# Tuning a nanobody against a YigZ family protein

The surface that this nanobody covered on its target, a YigZ family protein, spanned several strands, their neighbouring loops and one face of a helix. It mixed charged and polar side chains with hydrophobic ones.

Target sequence: MTDSVKPEKPYVTLGGEGTATIEEKRSEFIGYAAHVQDETEAQSFVRRIKAKHHDARHNVYAYVLGDTVQRYSDDGEPQGTAGIPVLDVLRKSGVTDACIVVTRYFGGILLGAGGLVRAYTAAAKAALDAAGTLTMERYAELRLRLSYADYQKLSAKLASLGATVDAVDFGGEVTLDVALKATAKDRFADAVRELFAGRVPVEARGERYDAR

Starting nanobody: QVQLQESGGGLVQAGGSLRLSCAASGRTFSIYSMGWFRQAPGKEREFVATIRSSGGSTYYTDSVKGRFTISRDNAKNTVYLQMNSLKPDDTAVYYCAAMPPYYRDVENKAEYDYWGQGTQVTVSS

This is the structural model for those sequences.
């Protein structure tokens, strides 16, 4: 049985679904953004939006999955004016496991290729911003065993050290479990060593990915 | 950080139905894949079903396909397991579990970071 290995770098995706509307020369561009984890979910999302807007001639989309999969569709817009701009919004944002659909209703005034690129970009960006990005990072899980007096001193400084409390157990001594960004682990350990003159050890319990 | 609580277990006759619920806490529920595992006495915890974050992808172990349906309501932070045509072999403690979005292997219990306490399902013949 193979144990899973957590990623080294932050995982950035969308925190939910987002929707935004842009109007350009009376054309309406409605952006939809969502977190999706595979092509089945991405295509289901696209189909849902196409069904919602069955009377629209263009439901442009792009999605990124993992580190390697990128797809787009112009859905009848001129090549280079729609799908690629939407994909570029995803790529420049640094997200993965995300899909954007932009539905267009023609307003009677032609925008030209440059106008289309700008409108699709703006709608995609607005939808992505509405969905909100979510970053999962590597966090160190640490345990300390403290006297009640020492706990009072350290607990007052946890926020300034970037540490959040996972659990506290009040027994014969205080057992404190904290989490903080893995990159701050050594700085935290140094601060504890200095605060208590080395008499409070910091025990590593492991790591997890968590959202901020 | 996700906390999970199962409910809906109980005693049911073979051929009957039961619906399990798993209430989740935390604003990241919507990006987690959610799964059900079960553990019969003396056996290893085994995969039952998983649903991806949007609900667009579902996975089932072969012995439950066609009988069990996993679903989720992201607005209520809840995942469900509808169990129909229950058999005595389905008797187990059922656990709700959450998989971070960067994992992909839905059957691998090691890729689920958060677990509920379990709810007992007993199917009598």
């Amino acid at each position: 049985m193979t144990d899973s290995v957590k990623p080294e770098k932050p995982y950035v995706t969308l925190g939910g679904e987002g929707t935004a509307t842009i109007e350009e020369k009376r054309s309406e561009f409605i952006g939809y953004a969502a977190h999706v984890q595979d092509e089945t979910e991405a295509q289901s999302f696209v189909r849902r939006i196409k069904a919602k807007h069955h009377d629209a001639r263009h439901n442009v989309y792009a999605y990124v999955l993992g580190d390697t999969v990128q797809r787009y569709s112009d859905d009848g817009e001129p090549q280079g004016t729609a799908g690629i701009p939407v994909l570029d919004v995803l790529r420049k944002s640094g997200v993965t496991d995300a899909c954007i659909v932009v539905t267009r209703y023609f307003g009677g005034i032609l925008l030209g290729a440059g106008g289309l690129v700008r409108a699709y970009t703006a709608a995609a960006k607005a939808a992505l911003d509405a969905a909100g990005t979510l970053t999962m990072e590597r966090y160190a899980e640490l345990r300390l065993r403290l006297s009640y007096a020492d706990y009072q001193k350290l607990s007052a400084k946890l926020a300034s050290l970037g540490a959040t409390v996972d659990a506290v157990d009040f027994g014969g001594e205080v057992t404190l479990d904290v989490a903080l960004k893995a990159t701050a682990k050594d700085r935290f350990a140094d601060a504890v060593r200095e605060l208590f003159a080395g008499r409070v050890p910091v025990e590593a319990r492991g790591e997890r990915y968590d959202a901020r | 950080q996700v906390q999970l609580q199962e409910s809906g277990g109980g005693l049911v006759q073979a051929g009957g139905s039961l619906r399990l619920s798993c209430a989740a806490s935390g604003r990241t529920f919507s990006i987690y894949s959610m799964g059900w595992f079960r553990q019969a006495p003396g056996k290893e915890r085994e995969f039952v079903a998983t649903i991806r974050s949007s609900g667009g992808s579902t996975y089932y172990t072969d012995s439950v396909k066609g009988r069990f349906t996993i679903s989720r309501d992201n607005a209520k932070n809840t995942v469900y397991l509808q169990m129909n045509s229950l058999k005595p072999d389905d008797t187990a403690v059922y656990y709700c579990a959450a998989m971070p979005p960067y994992y992909r292997d839905v059957e691998n219990k090691a890729e689920y970071d958060y677990w509920g306490q379990g709810t007992q399902v007993t199917v009598s013949s």

All structures and binding outcomes here were computed, not measured. Each step made substitutions in the reference, the best design up to that point. Numbering is sequential along each chain rather than by an antibody scheme, and residues belong to the binder unless identified as the target's.

## Step 1: Ile31Val and Gly56Tyr

Introduced into the binder, Ile31Val and Gly56Tyr improved the predicted affinity. In CDR1, the first binding loop, the smaller valine stayed against target Gly15, His35 and Leu134 but left target Thr13. In CDR2, Gly56 had only grazed the helix, whereas tyrosine hydrogen-bonded to target Arg48. That added reach may have outweighed the loss of Ser53's hydrogen bond to target His35. Both substitutions were kept.

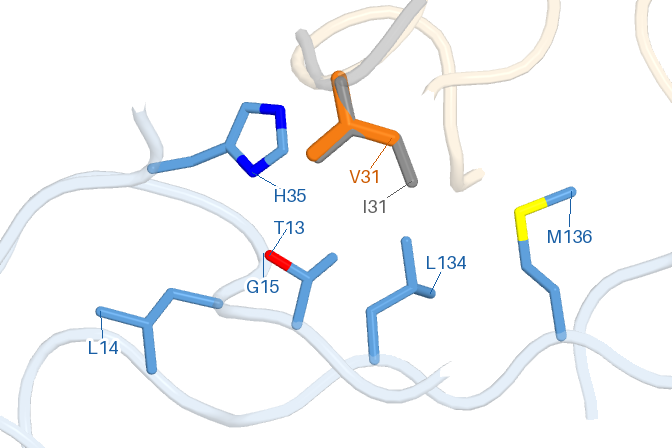
Ile31Val near target Gly15, His35 and Leu134, with the old side chain gray, the new one orange and target residues blue. Only one of the repeated predictions is pictured each time, with dashes for its possible hydrogen bonds; some don't hold up in repeat predictions, and the text doesn't count them.

## Step 2: Arg52Tyr, Ser57Val and Pro101Val

The prediction for Arg52Tyr, Ser57Val and Pro101Val was that binding went down. Position 52 traded its salt bridge with target Asp38 for a hydrogen bond, and Val57 settled against target Glu41. In CDR3, Val101 left target Met136 for target His35 and Gln37, while Val31 lost packing. Removing the rigid proline may have unsettled the fit. The reference stood.

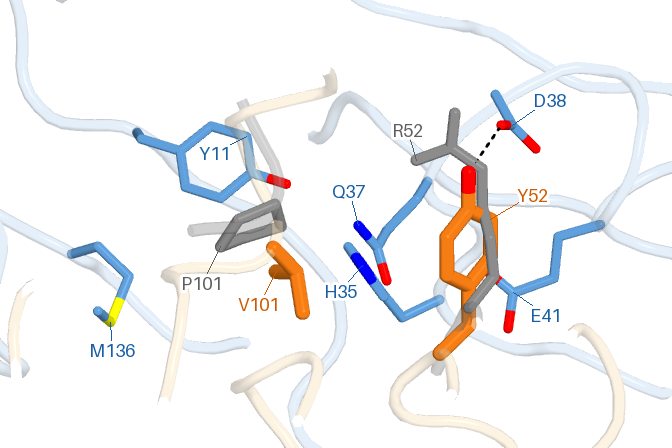
Pro101Val and Arg52Tyr with target Tyr11, Gln37, Asp38 and Met136.

## Step 3: Arg52Tyr, Ser54Thr and Pro101Val

Modelled binding strength for the Arg52Tyr, Ser54Thr and Pro101Val variant seemed far lower than for the reference. The original residues had engaged target Asp38, Glu41 and Met136, among others. The variant could not be placed reliably, so no new contacts could explain the drop, and it was discarded.

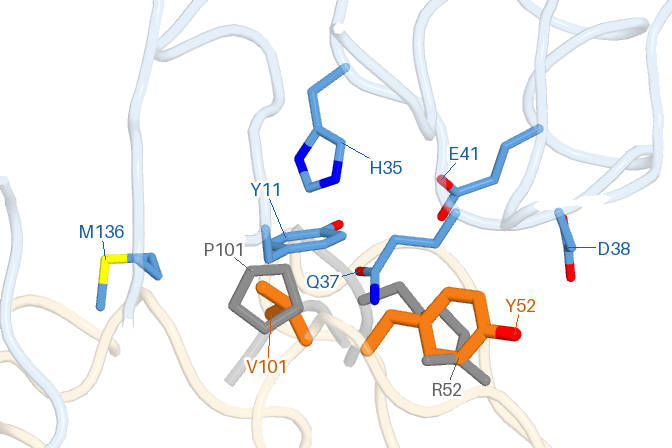
Pro101Val and Arg52Tyr with target His35, Asp38, Glu41 and Met136.

## Step 4: Arg52Asp, Tyr56Val and Tyr114Asn

The Arg52Asp, Tyr56Val and Tyr114Asn variant was predicted to bind the target much worse. Its position was uncertain, but aspartate might have been repelled by target Asp38 and Glu41, and valine could not reproduce tyrosine's hydrogen bond to target Arg48. Nothing was carried forward.

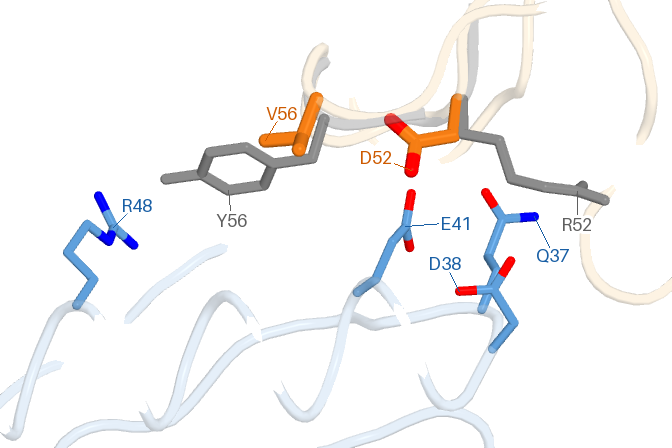
Tyr56Val and Arg52Asp, overlaid on the reference pose, near target Asp38, Glu41 and Arg48.

## Step 5: Arg52Tyr and Tyr102Arg

Together, Arg52Tyr and Tyr102Arg compromised the computed affinity. Arg102 gave up tyrosine's packing against target Met136 and Tyr209 and formed a salt bridge with target Asp97. However, the binder shifted, Arg104 lost its own bridge to that aspartate, and position 52 lost target Asp38. The new ion pair apparently just replaced an existing one. The reference was retained.

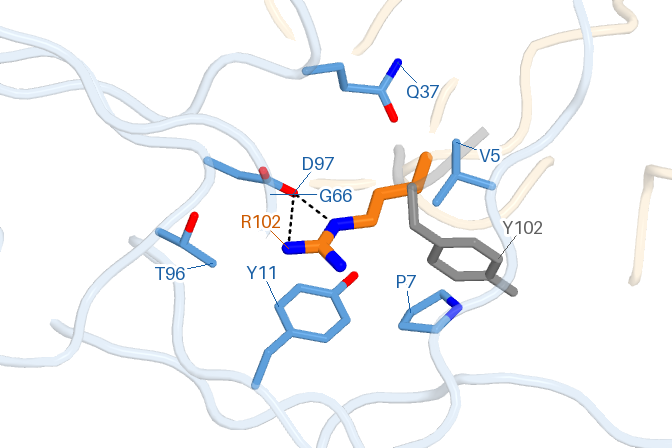
Tyr102Arg among target Val5, Pro7, Tyr11 and Asp97.

## Step 6: Val31Ile and Tyr102Arg

For Val31Ile with Tyr102Arg, the computed call was that binding fell. Ile31 touched target Met136 instead of target Gly15. Arg102 paired with target Asp67 this time, but kept little of the tyrosine's packing, and Tyr103 and Glu111 lost hydrogen bonds to target Ser4. Those losses may have outweighed the salt bridge. Neither substitution was kept.

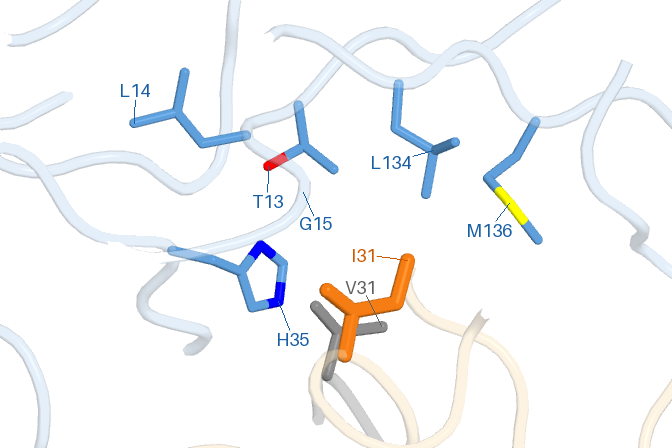
Val31Ile beside target Gly15, His35, Leu134 and Met136.

## Step 7: Arg52Tyr and Tyr103Arg

Predicted binding strength for the Arg52Tyr and Tyr103Arg variant appeared higher than for the reference. Tyr52 lay across target Gln37, Asp38 and Glu41, replacing the salt bridge with a hydrogen bond. Position 103 left target Ser4 and bonded through its backbone to target Gln37, which Met99 and Pro100 also engaged. Since Arg52Tyr had featured in losing variants, its value probably depended on the accompanying substitutions. This pair entered the reference.

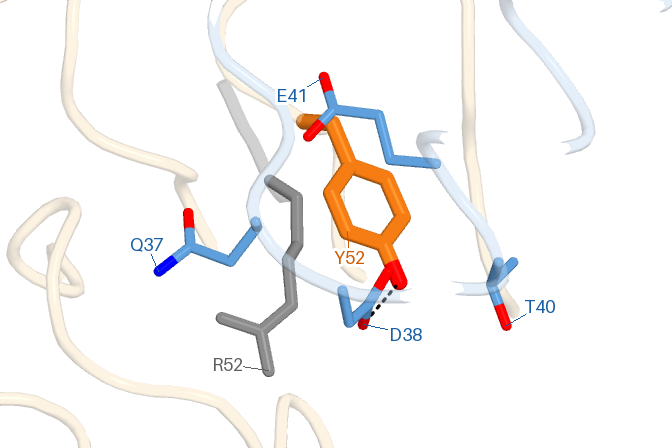
Arg52Tyr beside target Gln37, Asp38, Thr40 and Glu41.

## Step 8: Tyr52Val, Ser53Gly and Asn108Tyr

The Tyr52Val, Ser53Gly and Asn108Tyr variant was expected to bind far worse. No dependable arrangement of the complex emerged. Removing the ring that covered target Gln37, Asp38 and Glu41 and adding a flexible glycine next door may have loosened CDR2; Asn108 had made no lasting contact. The variant was dropped.

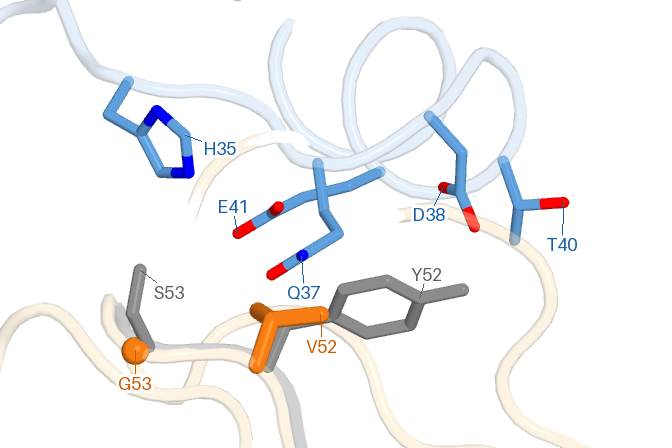
Tyr52Val and Ser53Gly, overlaid on the reference pose, near target His35, Gln37, Asp38 and Glu41.

## Step 9: Ser30Gly, Ser57Val and Asp113Ala

Placed in the binder, Ser30Gly, Ser57Val and Asp113Ala raised the modelled affinity. Val57 exchanged a hydrogen bond to target Ser44 for packing against target Glu41, while Gly30 and Ala113 only brushed the surface. The binder moved, bringing Arg27 to the backbone of target Arg212 and Thr28 onto target Ala211. The gain may have come from this repositioning. All three were carried forward.

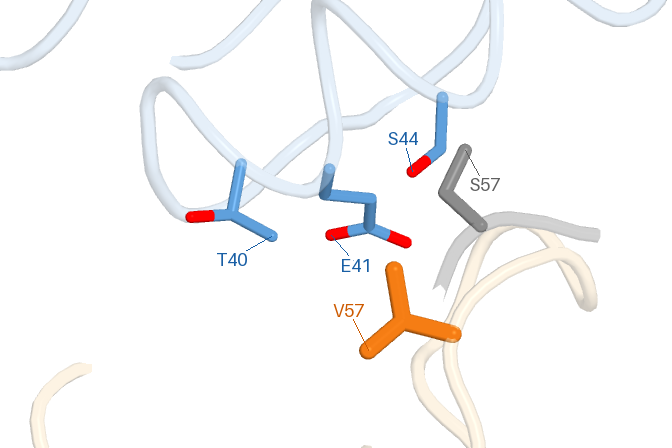
Ser57Val near target Thr40, Glu41 and Ser44.

## Step 10: Tyr56Phe, Pro101Ile and Tyr102Phe

The call for Tyr56Phe, Pro101Ile and Tyr102Phe was a fall in predicted binding. Phe56 preserved the packing that tyrosine by now made against target Ser44, Phe45 and Arg48, and Ile101 touched more of the target than proline had. Without a hydroxyl, though, Phe102 lost the hydrogen bond to target Asp97, and Tyr32 and Ser53 also lost hydrogen bonds. Extra packing apparently did not compensate, and the reference stood.

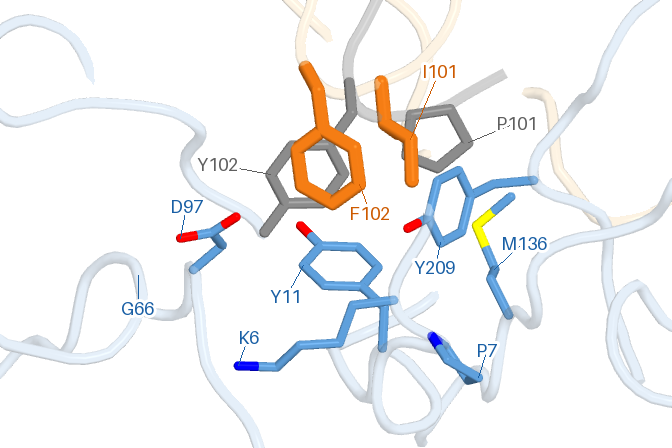
Tyr102Phe and Pro101Ile with target Tyr11, Asp97, Met136 and Tyr209.

## Step 11: Thr28Phe and Val57Ala

Computed binding strength for the Thr28Phe and Val57Ala variant looked lower than for the reference. Phe28 added contact with target Leu134, but alanine no longer reached target Glu41, and Arg27 lost its bond to target Arg212. Either the added bulk in CDR1 or the shorter side chain in CDR2 could have been responsible. Both were set aside.

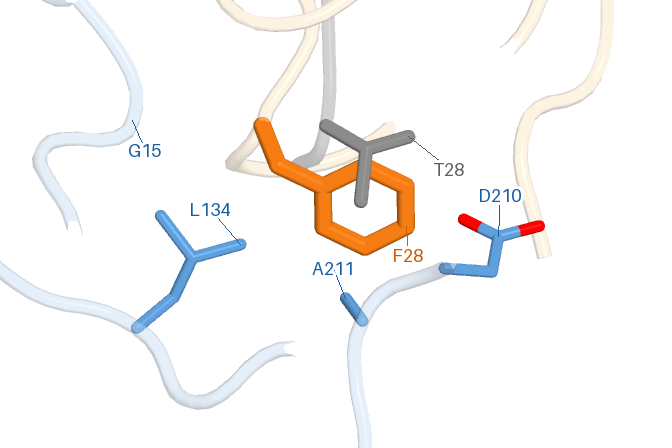
Thr28Phe near target Leu134, Asp210 and Ala211.

## Step 12: Gly30Gln and Tyr102Asp

The Gly30Gln and Tyr102Asp variant bound much worse in the prediction. Gln30 rested on target Gly16. Asp102 held on to target Tyr209 but abandoned target Lys6, Pro7, Tyr11 and Asp97. A short acid probably suited neither that broad surface nor its aspartate. The reference was unchanged.

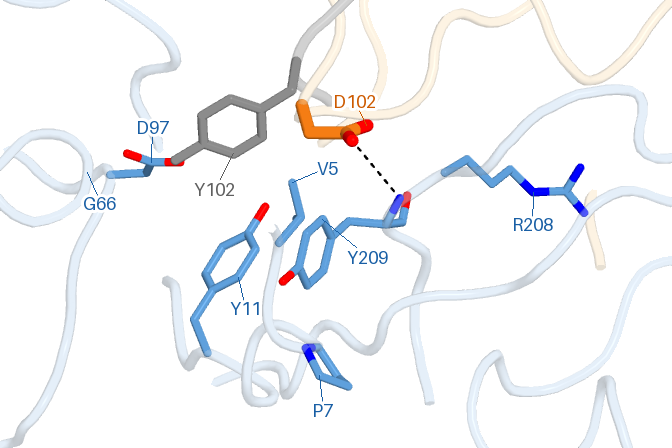
Tyr102Asp with target Pro7, Tyr11, Asp97 and Tyr209.

## Step 13: Arg27Asn, Ser33Glu and Tyr114His

Introducing Arg27Asn, Ser33Glu and Tyr114His severely compromised the predicted affinity. Ser33 had hydrogen-bonded to target Gln37, whereas glutamate put a negative charge near target Glu41, a likely source of repulsion. Asn27 lost the bond to target Arg212, and His114 bonded to target Asp210 but no longer to target Arg208. None was kept.

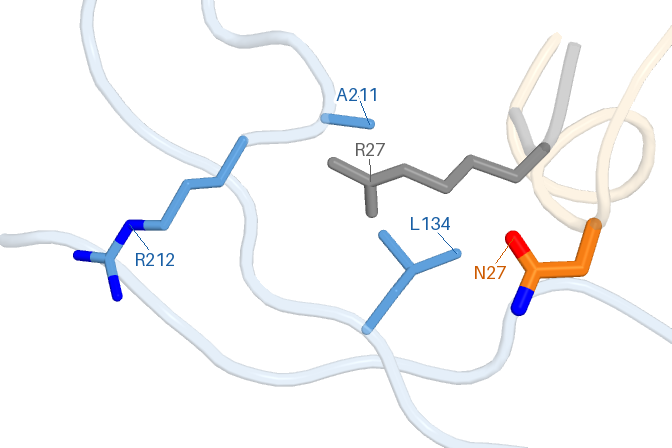
Arg27Asn near target Leu134, Ala211 and Arg212.

## Step 14: Val31Pro and Ser33Leu

For Val31Pro and Ser33Leu, the modelled verdict was weaker binding. Pro31 left target Met136 but gained target Thr13, Gly15 and Leu134, as neighbouring CDR1 contacts rearranged. Leu33 merely skimmed target Gln37, and losing serine's hydrogen bond there plausibly contributed. The reference remained.

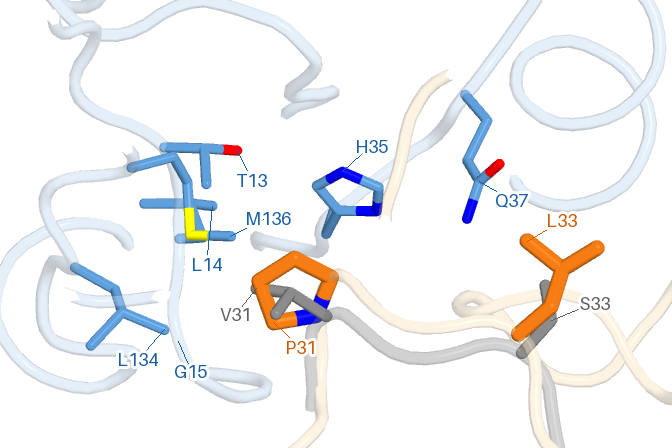
Val31Pro and Ser33Leu with target Gly15, His35, Gln37 and Leu134.

## Step 15: Ser54Thr and Tyr102Arg

Expected binding strength for the Ser54Thr and Tyr102Arg variant was higher than for the reference. Thr54 preserved serine's hydrogen bonds and packing with target Glu41. Arg102 covered less surface than tyrosine but stayed on target Tyr11 and turned the hydrogen bond to target Asp97 into a salt bridge. Tyr52 also regained its bond to target Asp38. Both substitutions had appeared in losing variants, so their pairing or the altered pose may have mattered. Both were adopted.

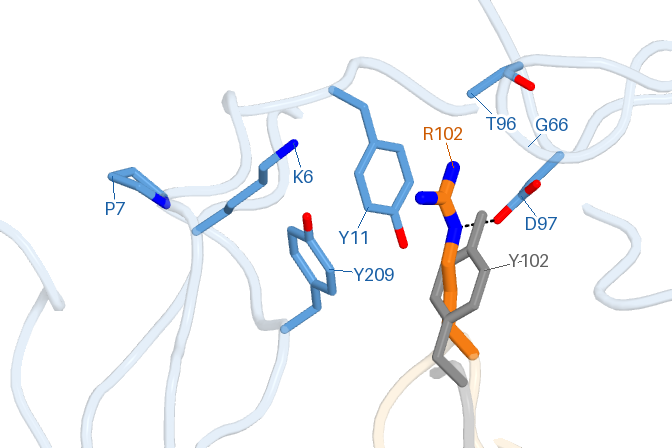
Tyr102Arg among target Pro7, Tyr11, Asp97 and Tyr209.

## Step 16: Pro100Tyr and Arg102Tyr

The Pro100Tyr and Arg102Tyr variant was computed to bind far worse. Tyr100 lay against target Arg208 as proline had, and Tyr102 returned to a hydrogen bond with target Asp97. Meanwhile Arg103 lost a salt bridge with target Glu141, and Ala113 and Tyr114 lost contacts with target Arg208, suggesting a wider disturbance of CDR3. The variant was discarded.

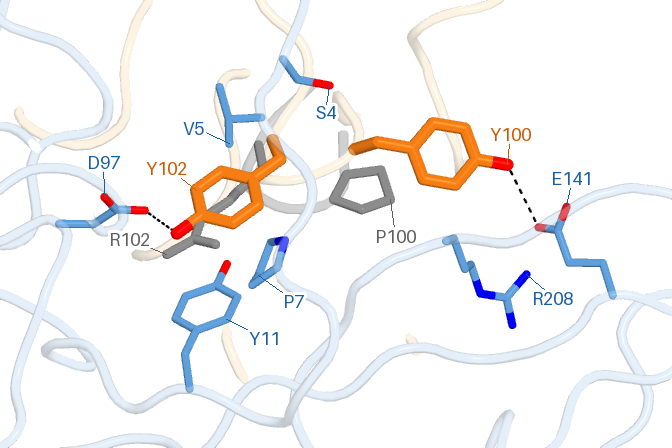
Arg102Tyr and Pro100Tyr with target Tyr11, Asp97, Glu141 and Arg208.

## Step 17: Ser33Val, Ser53Tyr and Tyr114Thr

Built into the binder, Ser33Val, Ser53Tyr and Tyr114Thr sharply reduced the modelled affinity. Val33 lost target Gln37. Tyr53 bonded to that glutamine instead, but forfeited serine's side-chain bonds to target His35 and Glu41. Thr114 left target Arg208 and Asp210 for target Asp166. The new packing seemed a poor exchange for these polar contacts, and the reference stood.

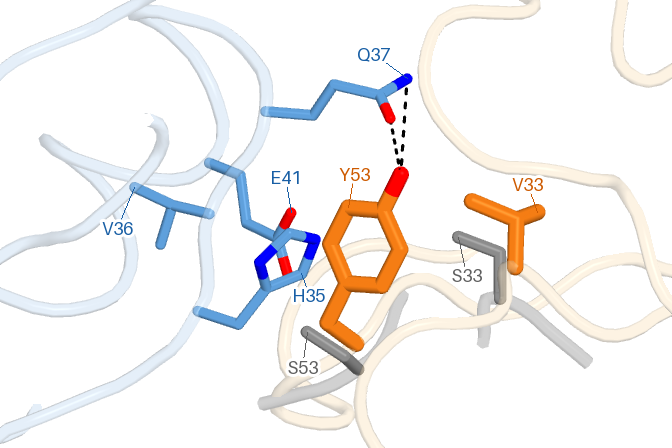
Ser53Tyr and Ser33Val beside target His35, Val36, Gln37 and Glu41.

## The resulting design

The best design came from step 15 and was predicted to bind far better than the start, with a confidently modelled interface. It carried Ser30Gly, Ile31Val, Arg52Tyr, Ser54Thr, Gly56Tyr, Ser57Val, Tyr102Arg, Tyr103Arg and Asp113Ala.

Final nanobody: QVQLQESGGGLVQAGGSLRLSCAASGRTFGVYSMGWFRQAPGKEREFVATIYSTGYVTYYTDSVKGRFTISRDNAKNTVYLQMNSLKPDDTAVYYCAAMPPRRRDVENKAEYAYWGQGTQVTVSS

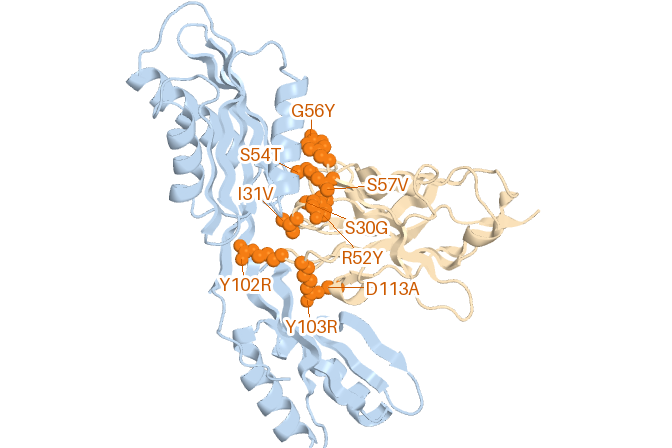
The final complex, with the target pale blue, the binder pale orange and side chains that differ from the start as orange spheres.

## What this target wants from a binder

Substitutions always came in groups, so preferences at single positions are inferences.

Around the target's Gln37, Asp38 and Glu41, the predictions favored hydroxyl-bearing side chains: serine at 33 and 53, threonine or serine at 54 and, in a suitable setting, tyrosine at 52. Along the helix they favored Tyr56 against target Phe45 and Arg48, and Val57 against target Thr40 and Glu41. Compact Thr28 and Val31 covered target Leu134.

In CDR3, they favored prolines at 100 and 101, against target Arg208 and Met136 respectively, and Tyr114 bonded to target Arg208 and Asp210. Arginines at 102 and 103 paired with target Asp97 and Glu141, although Arg102 was favored only in the later design, alongside Thr54.

The predictions disfavored variants that put acids at 33, 52 or 102, near the target's own acids. They also disfavored those with hydrophobic residues at 33, with valine at 52 or 56, or with replacements for Ser53, Pro100, Pro101 or Tyr114.